Researcher: The binder covers a target surface with a hydrophobic patch, several basic side chains and an acidic cluster. The target is a bacterial polymerase nucleotidyl transferase domain-containing protein, and the design is a 74-residue minibinder.

Target sequence: MIDAKEILNYLTLKKNRFEKECHLVEIGIFGSIARGEQNEKSDIDLIVEFEENTPDLYAIKQRLKDEIQTMFNRPVDICREKYIKPIFKSQILSDAKYA

Starting binder: QELTFASLVRLIRRRGFEEARAVFEREFLRVAAEGPDPDEPPRARGRDGRGYSATDLKQFRSFLRQAAAEARRQ

Predicted structure:
């Protein structure tokens, strides 16, 4: 069963390419996998930040999402840290593990 | 009072899940109206007409599920 270490190792390995191709500044995981509470159907929840004024972030997020979904054969959701609503932020950030 | 994970857990324990969910849902709708991530697809409205994103709804459901589980452990 997939775990946080497996995903973080992949993200760390690919981080330079993500920085170049996706203008990525920060990437990590949160949610059930980050907490060690995953099951075989758990989504991968990514927490990310991008360079300021990056154009076409919707398309960039889709490309990043598709690559990781293909790699791990499960749904991926991408959340930008600065748009996490305040009522969720403390819990999400306390779970987060960054590559 | 500010709604946090800990306060939601306490509210579930004191008042039960349904009352806590109603209070938290009201706060969620207020906060969700502050605006979605601008690089997401056009904002989808819920079936009840409330202005929130699919991402916001997922976070709401996840947060509530975690709080309910924690309340049962306490």
């Amino acid at each position: 069963m997939i775990d946080a270490k497996e995903i973080l190792n992949y993200l760390t390995l690919k981080k330079n390419r993500f920085e170049k191709e996706c203008h990525l500044v920060e990437i990590g995981i949160f949610g059930s996998i980050a907490r060690g509470e995953q099951n075989e159907k758990s989504d991968i929840d990514l927490i990310v930040e991008f360079e300021e004024n990056t154009p076409d972030l919707y398309a960039i997020k889709q490309r990043l999402k598709d690559e990781i979904q293909t790699m791990f054969n499960r749904p991926v959701d991408i959340c930008r840290e600065k748009y996490i609503k305040p009522i969720f932020k403390s819990q999400i950030l306390s779970d987060a593990k960054y590559a | 009072q500010e709604l946090t994970f800990a306060s939601l857990v306490r509210l579930i324990r004191r008042r039960g899940f349904e009352e806590a969910r109603a209070v938290f849902e009201r706060e969620f709708l207020r906060v969700a109206a502050e605006g979605p991530d601008p690089d997401e697809p056009p904002r989808a409205r819920g079936r009840d007409g409330r202005g929130y994103s699919a991402t916001d709804l997922k976070q709401f459901r996840s947060f509530l599920r975690q709080a309910a589980a924690e309340a049962r452990r306490q």

Modeller: All structures and binding effects here are model predictions, so experiments might show otherwise. Initially, binder F5, F24, F28, Q59 and F63 cover target I87, F88, Q91 and I92. Binder K58 pairs with target D43, D45 and D77, while a binder loop runs past target Y83 and K85.

Researcher: In that loop, D37 forms salt bridges with target K61 and R80 and rests against Y83. Does D37E make a stronger binder or a weaker one?

Modeller: A stronger one, as predicted, and it becomes the incumbent, the best design so far. E37 loses those bridges and only grazes target Y83 and K85, while binder A32 and P36 replace G35 in making backbone hydrogen bonds to K85. The benefit may come from the loop resettling.

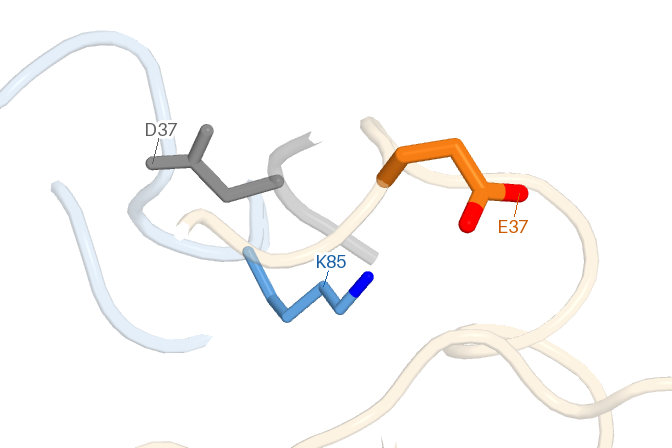
D37E near target K85, with the old binder laid onto the new pose, the old side chain gray, the new one orange and the target blue. Each close-up shows one of several predicted models, with close polar atoms joined by dashes; the text follows the consensus of the predictions, so the two can differ.

Researcher: V31 in helix 2 and A69 in helix 3 have no steady target contact. Where does V31T/A69R stand relative to the incumbent?

Modeller: Behind it in predicted binding. R69 pairs with the target's own E37 but sits near positive target R35, and binder A32 and P36 lose their bonds to target K85. Repulsion or the loop shift could be responsible.

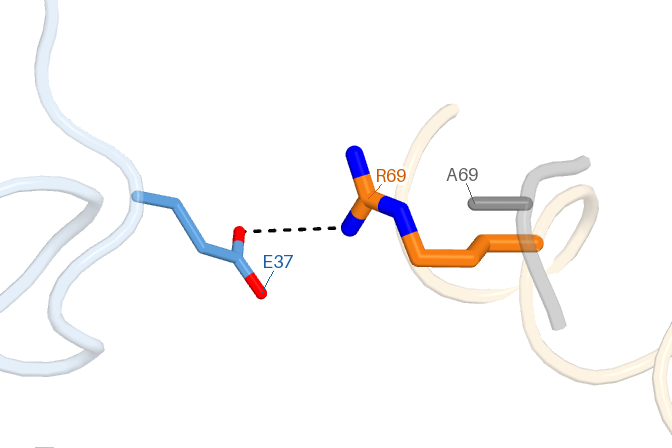
A69R with target E37.

Researcher: V31T/D56Y repeats the threonine swap and changes D56, in helix 3, which lies against target K85. Is binding preserved?

Modeller: No, it is predicted to fall. Y56 still meets K85 and T31 brushes it, but the bonds from binder A32 and P36 disappear again. The tyrosine ring may crowd that area, though either swap could contribute.

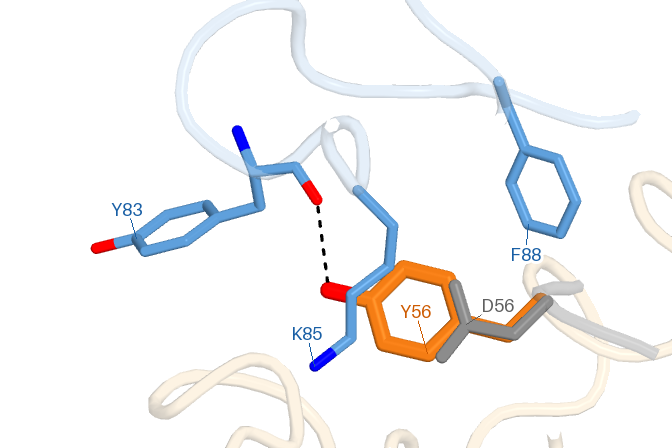
D56Y with target Y83, K85 and F88.

Researcher: F28 in helix 2 touches target F88, and F63 in helix 3 touches I87, F88 and Q91. Does the design bind better with F28V/F63V?

Modeller: No, far worse in the prediction, with no reliable placement on the target. Two small valines probably cannot fill the space the rings occupy.

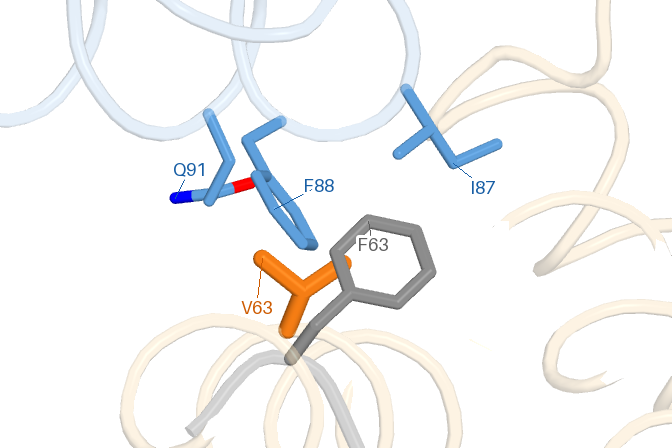
F63V with target I87, F88 and Q91.

Researcher: Loop residue P36 contacts target Y83 and P86 and bonds to K85 through the backbone. Binder D39 bridges to target K61 and R80 and touches Y83. Is P36E/D39N stronger or weaker?

Modeller: Weaker, as modelled. E36 only skims target Y83, and N39 skims Y58. Losing proline's rigidity and aspartate's charge plausibly loosens the loop, even though binder E37 takes over the bridges.

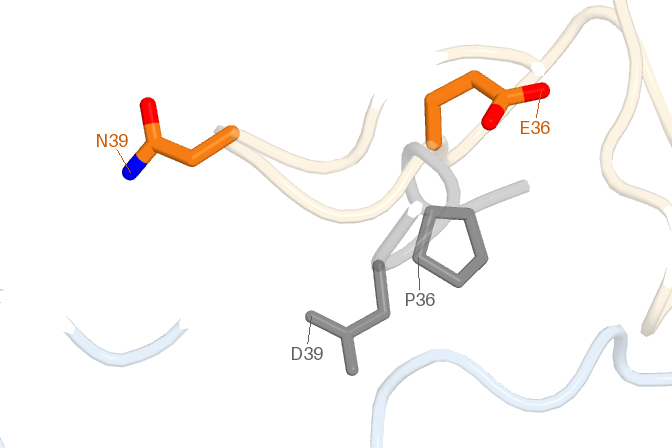
P36E/D39N, with the old binder laid onto the new pose.

Researcher: Binder E37 grazes target Y83 and K85, and F60 in helix 3 sits against target F88. Where does E37M/F60M stand?

Modeller: Ahead in predicted binding, so both swaps carry forward. M37 brushes Y83, M60 keeps the F88 contact, and binder K58 adds packing against target D43, although A32 loses its bond to target K85. Flexible methionine may fit F88 better, but neither swap is isolated.

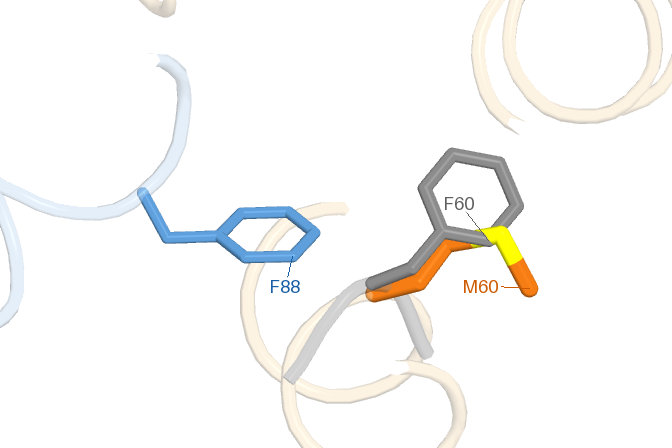
F60M with target F88.

Researcher: F5 in helix 1 rests on target Q91, and D39 still holds target K61, R80 and Y83. Does F5I/D39E preserve binding?

Modeller: No, predicted binding drops sharply. Both new residues keep the same partners, so the contacts do not explain the loss.

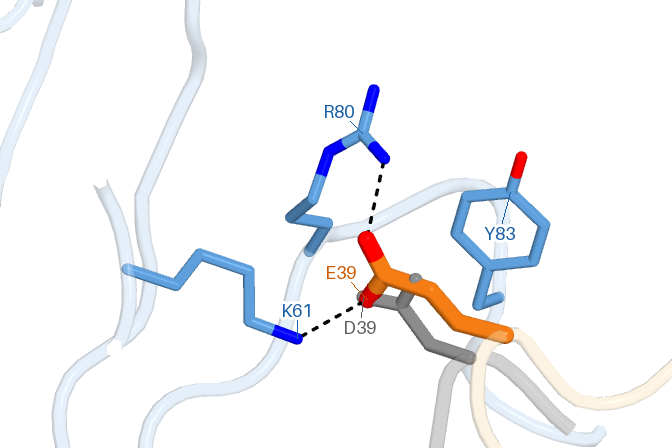
D39E with target K61, R80 and Y83.

Researcher: Does D56Y alone, replacing the aspartate against target K85, improve binding?

Modeller: No, it is computed to be far worse, and no dependable pose emerges. Here the tyrosine swap is isolated. Its bulk, or the loss of negative charge beside a lysine, could account for both mutants carrying it.

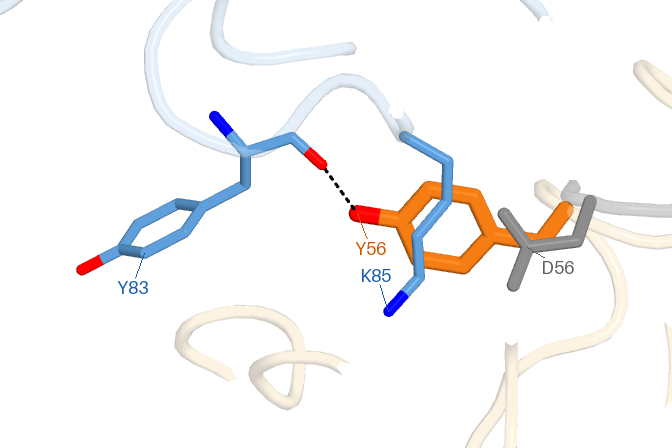
D56Y with target Y83 and K85.

Researcher: E34 in helix 2 has no steady contact, while Q66 in helix 3 leans on target R35 and hydrogen-bonds to Q91. Is E34H/Q66R stronger or weaker?

Modeller: Much weaker, by prediction. H34 makes no steady contact. R66 keeps both partners and adds a salt bridge to target D95, but puts positive charge beside R35. That repulsion may cost something, as may the histidine.

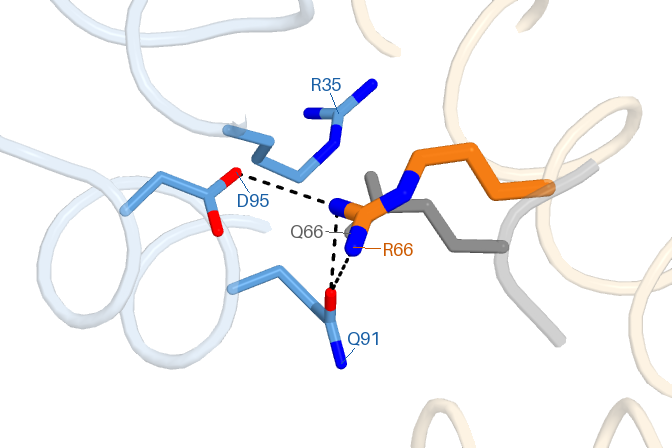
Q66R with target R35, Q91 and D95.

Researcher: F5I/K58L changes the ring on target Q91 and the helix 3 lysine that pairs with target D43, D45 and D77. Where does it stand?

Modeller: Far behind the incumbent in the prediction, without a trustworthy pose. Leucine cannot offset three carboxylates, which is a likely cause, but F5I also appears in an earlier large loss.

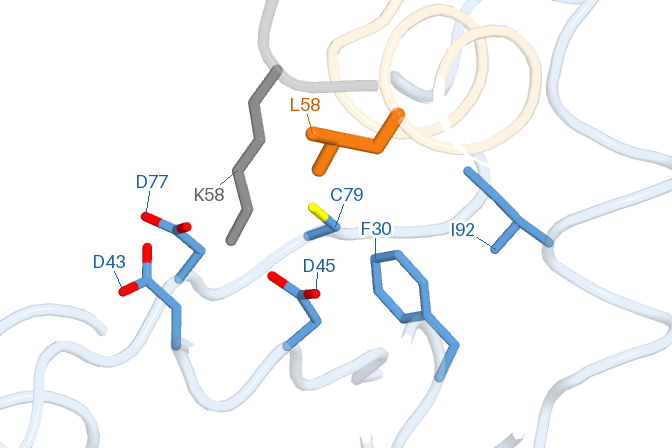
K58L laid onto the earlier design's pose, with target F30, D43, D45, D77, C79 and I92.

Researcher: F24 in helix 2 contacts target I87, and M37 grazes target Y83. Is binding preserved in F24L/M37E?

Modeller: Preserved and improved, the prediction says, making this the incumbent. L24 only brushes I87, and the restored E37 brushes Y83 and K85. Binder V31 now meets I87, while A32 lies against K85 and regains its backbone bond. The smaller leucine may let helix 2 settle differently, though the two swaps cannot be separated.

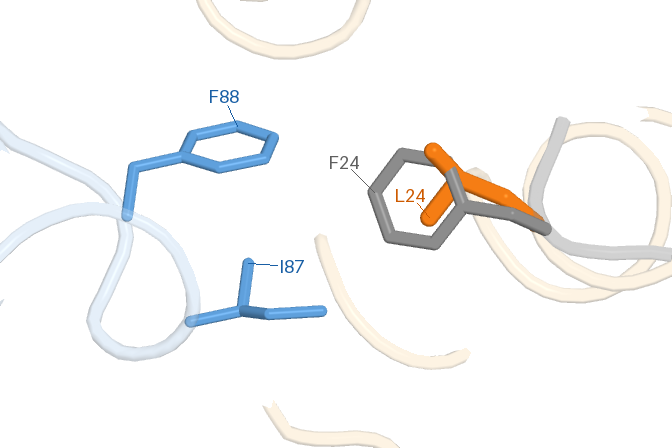
F24L with target I87 and F88.

Researcher: Binder E34 now lightly touches target P86. Does the design bind better with E34H alone?

Modeller: No, far worse as modelled. H34 has no steady contact, binder A32 leaves target K85, P36 leaves target Y83, and binder E37 pairs with target K61 and R80. E34 may support the loop indirectly, so the earlier double mutant's loss cannot be pinned on Q66R.

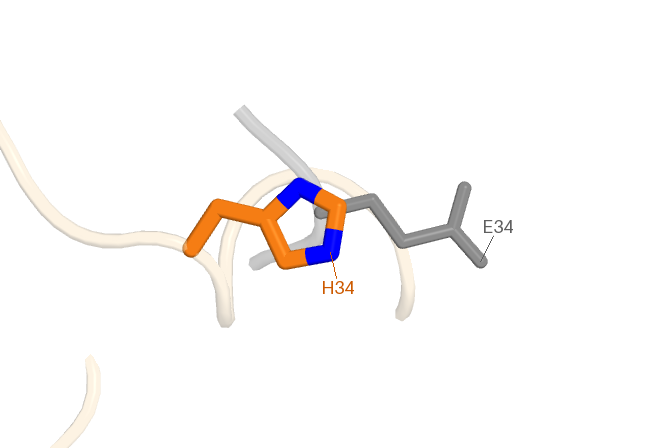
E34H, with the old binder laid onto the new pose.

Researcher: F5 sits on target Q91, and loop residue G35 skims target K85 and P86. Is F5S/G35D stronger or weaker?

Modeller: Much weaker in the prediction, and its placement is uncertain. Serine gives up the ring's packing surface, while aspartate may resist a backbone shape that glycine allows. Either could matter.

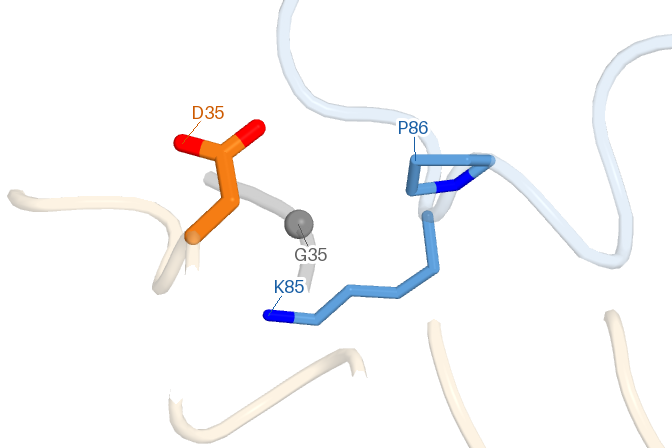
G35D laid onto the earlier design's pose, with target K85 and P86.

Researcher: P36 contacts target Y83 and bonds to K85, and M60 lies against target F88. Where does P36L/M60H stand?

Modeller: Far behind in computed binding. H60 still touches F88, but L36 has no steady contact, and binder V31 and A32 lose target I87 and K85. The loop may need proline's constraint, or polar histidine may suit the hydrophobic patch poorly.

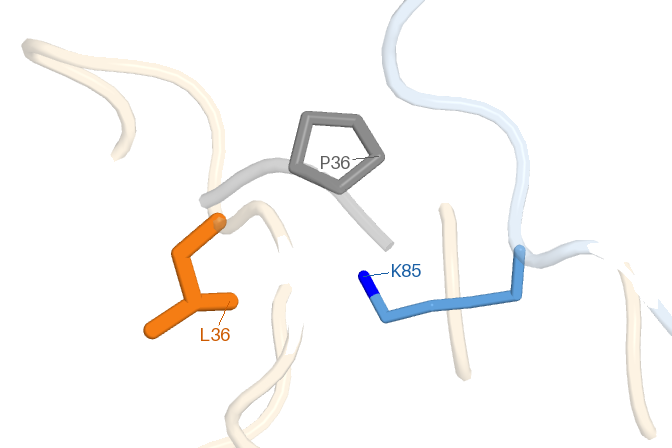
P36L near target K85, with the old binder laid onto the new pose.

Researcher: Binder A69 still has no steady target contact. Does A69R alone preserve binding?

Modeller: No, it is predicted to decrease. R69 again bridges to target E37, but binder V31 loses target I87 and A32 loses target K85. The new bridge apparently does not repay the disturbance elsewhere.

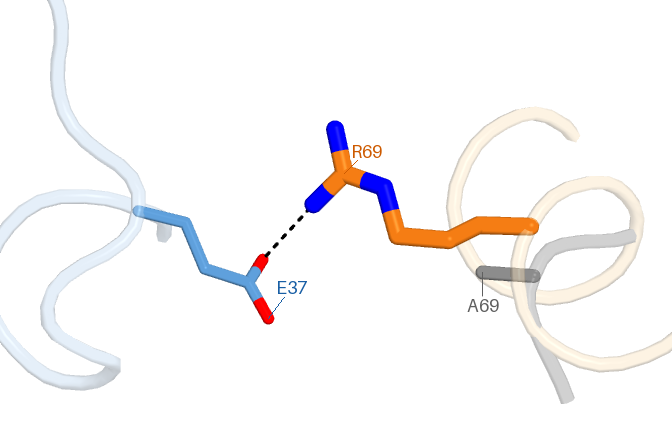
A69R with target E37.

Researcher: A32 in helix 2 rests against target K85, P36 rests against target Y83, and both make backbone bonds to K85. Is binding better with A32G/P36D?

Modeller: No, it is expected to be far worse. D36 forms a salt bridge with K85, but G32 has no steady contact and binder D39 loses its bridges to target K61 and R80. Both swaps add backbone freedom, which may unsettle this segment.

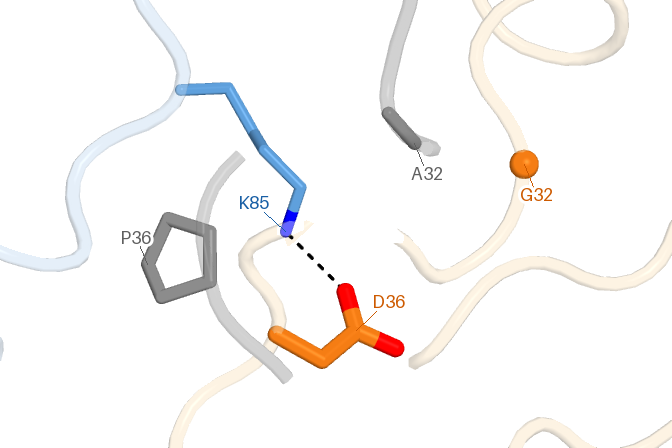
A32G/P36D near target K85, with the old binder laid onto the new pose.

Researcher: In this incumbent, V31 contacts target I87. Is V31T alone stronger or weaker?

Modeller: Much weaker, by prediction. T31 makes no steady contact, binder A32 loses target K85, and P36 loses target Y83. Threonine is about valine's size, so replacing a methyl with a hydroxyl probably spoils hydrophobic packing that helps position the helix.

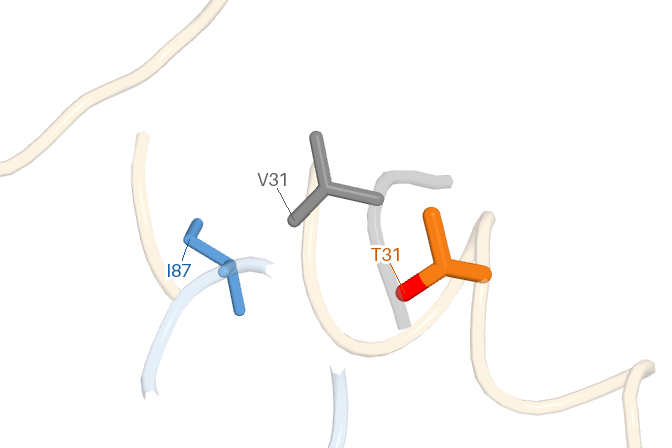
V31T with target I87.

Researcher: Which design is best overall?

Modeller: The one carrying F24L/D37E/F60M. It is predicted to bind far better than the start, with a confidently modelled interface.

Final binder: QELTFASLVRLIRRRGFEEARAVLEREFLRVAAEGPEPDEPPRARGRDGRGYSATDLKQMRSFLRQAAAEARRQ

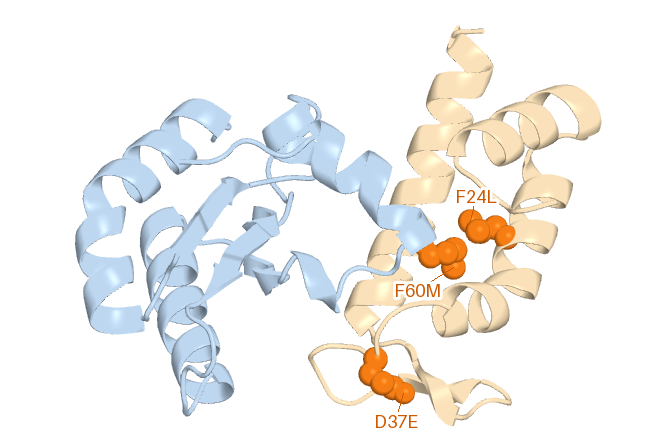
The whole final complex, with the target pale blue, the binder pale orange and the side chains that differ from the start as orange spheres.

Researcher: What does this target want from a binder?

Modeller: The predictions favor hydrophobic cover over target I87, F88 and Q91: aromatic rings at binder positions 5, 28 and 63, valine at 31, and leucine and methionine at 24 and 60. Of these, only V31 is changed alone, so the other preferences are less certain.

They also favor keeping matched charges, with binder K58 facing target D43, D45 and D77, binder D39 facing target K61 and R80, and binder D56 beside target K85. That lysine also makes backbone hydrogen bonds with binder A32, P36 and G51, and the favored segment beside it keeps alanine at 32, glutamate at 34, glycine at 35 and proline at 36. The A32 bond often vanishes in losing mutants, but one improvement lacks it too.

The predictions argue against threonine at 31, histidine at 34, tyrosine at 56, arginine at 69, and shrinking both rings at 28 and 63. New salt bridges repeatedly accompany weaker predicted binding, so an added charge pair is worth judging by the packing and backbone bonds it displaces.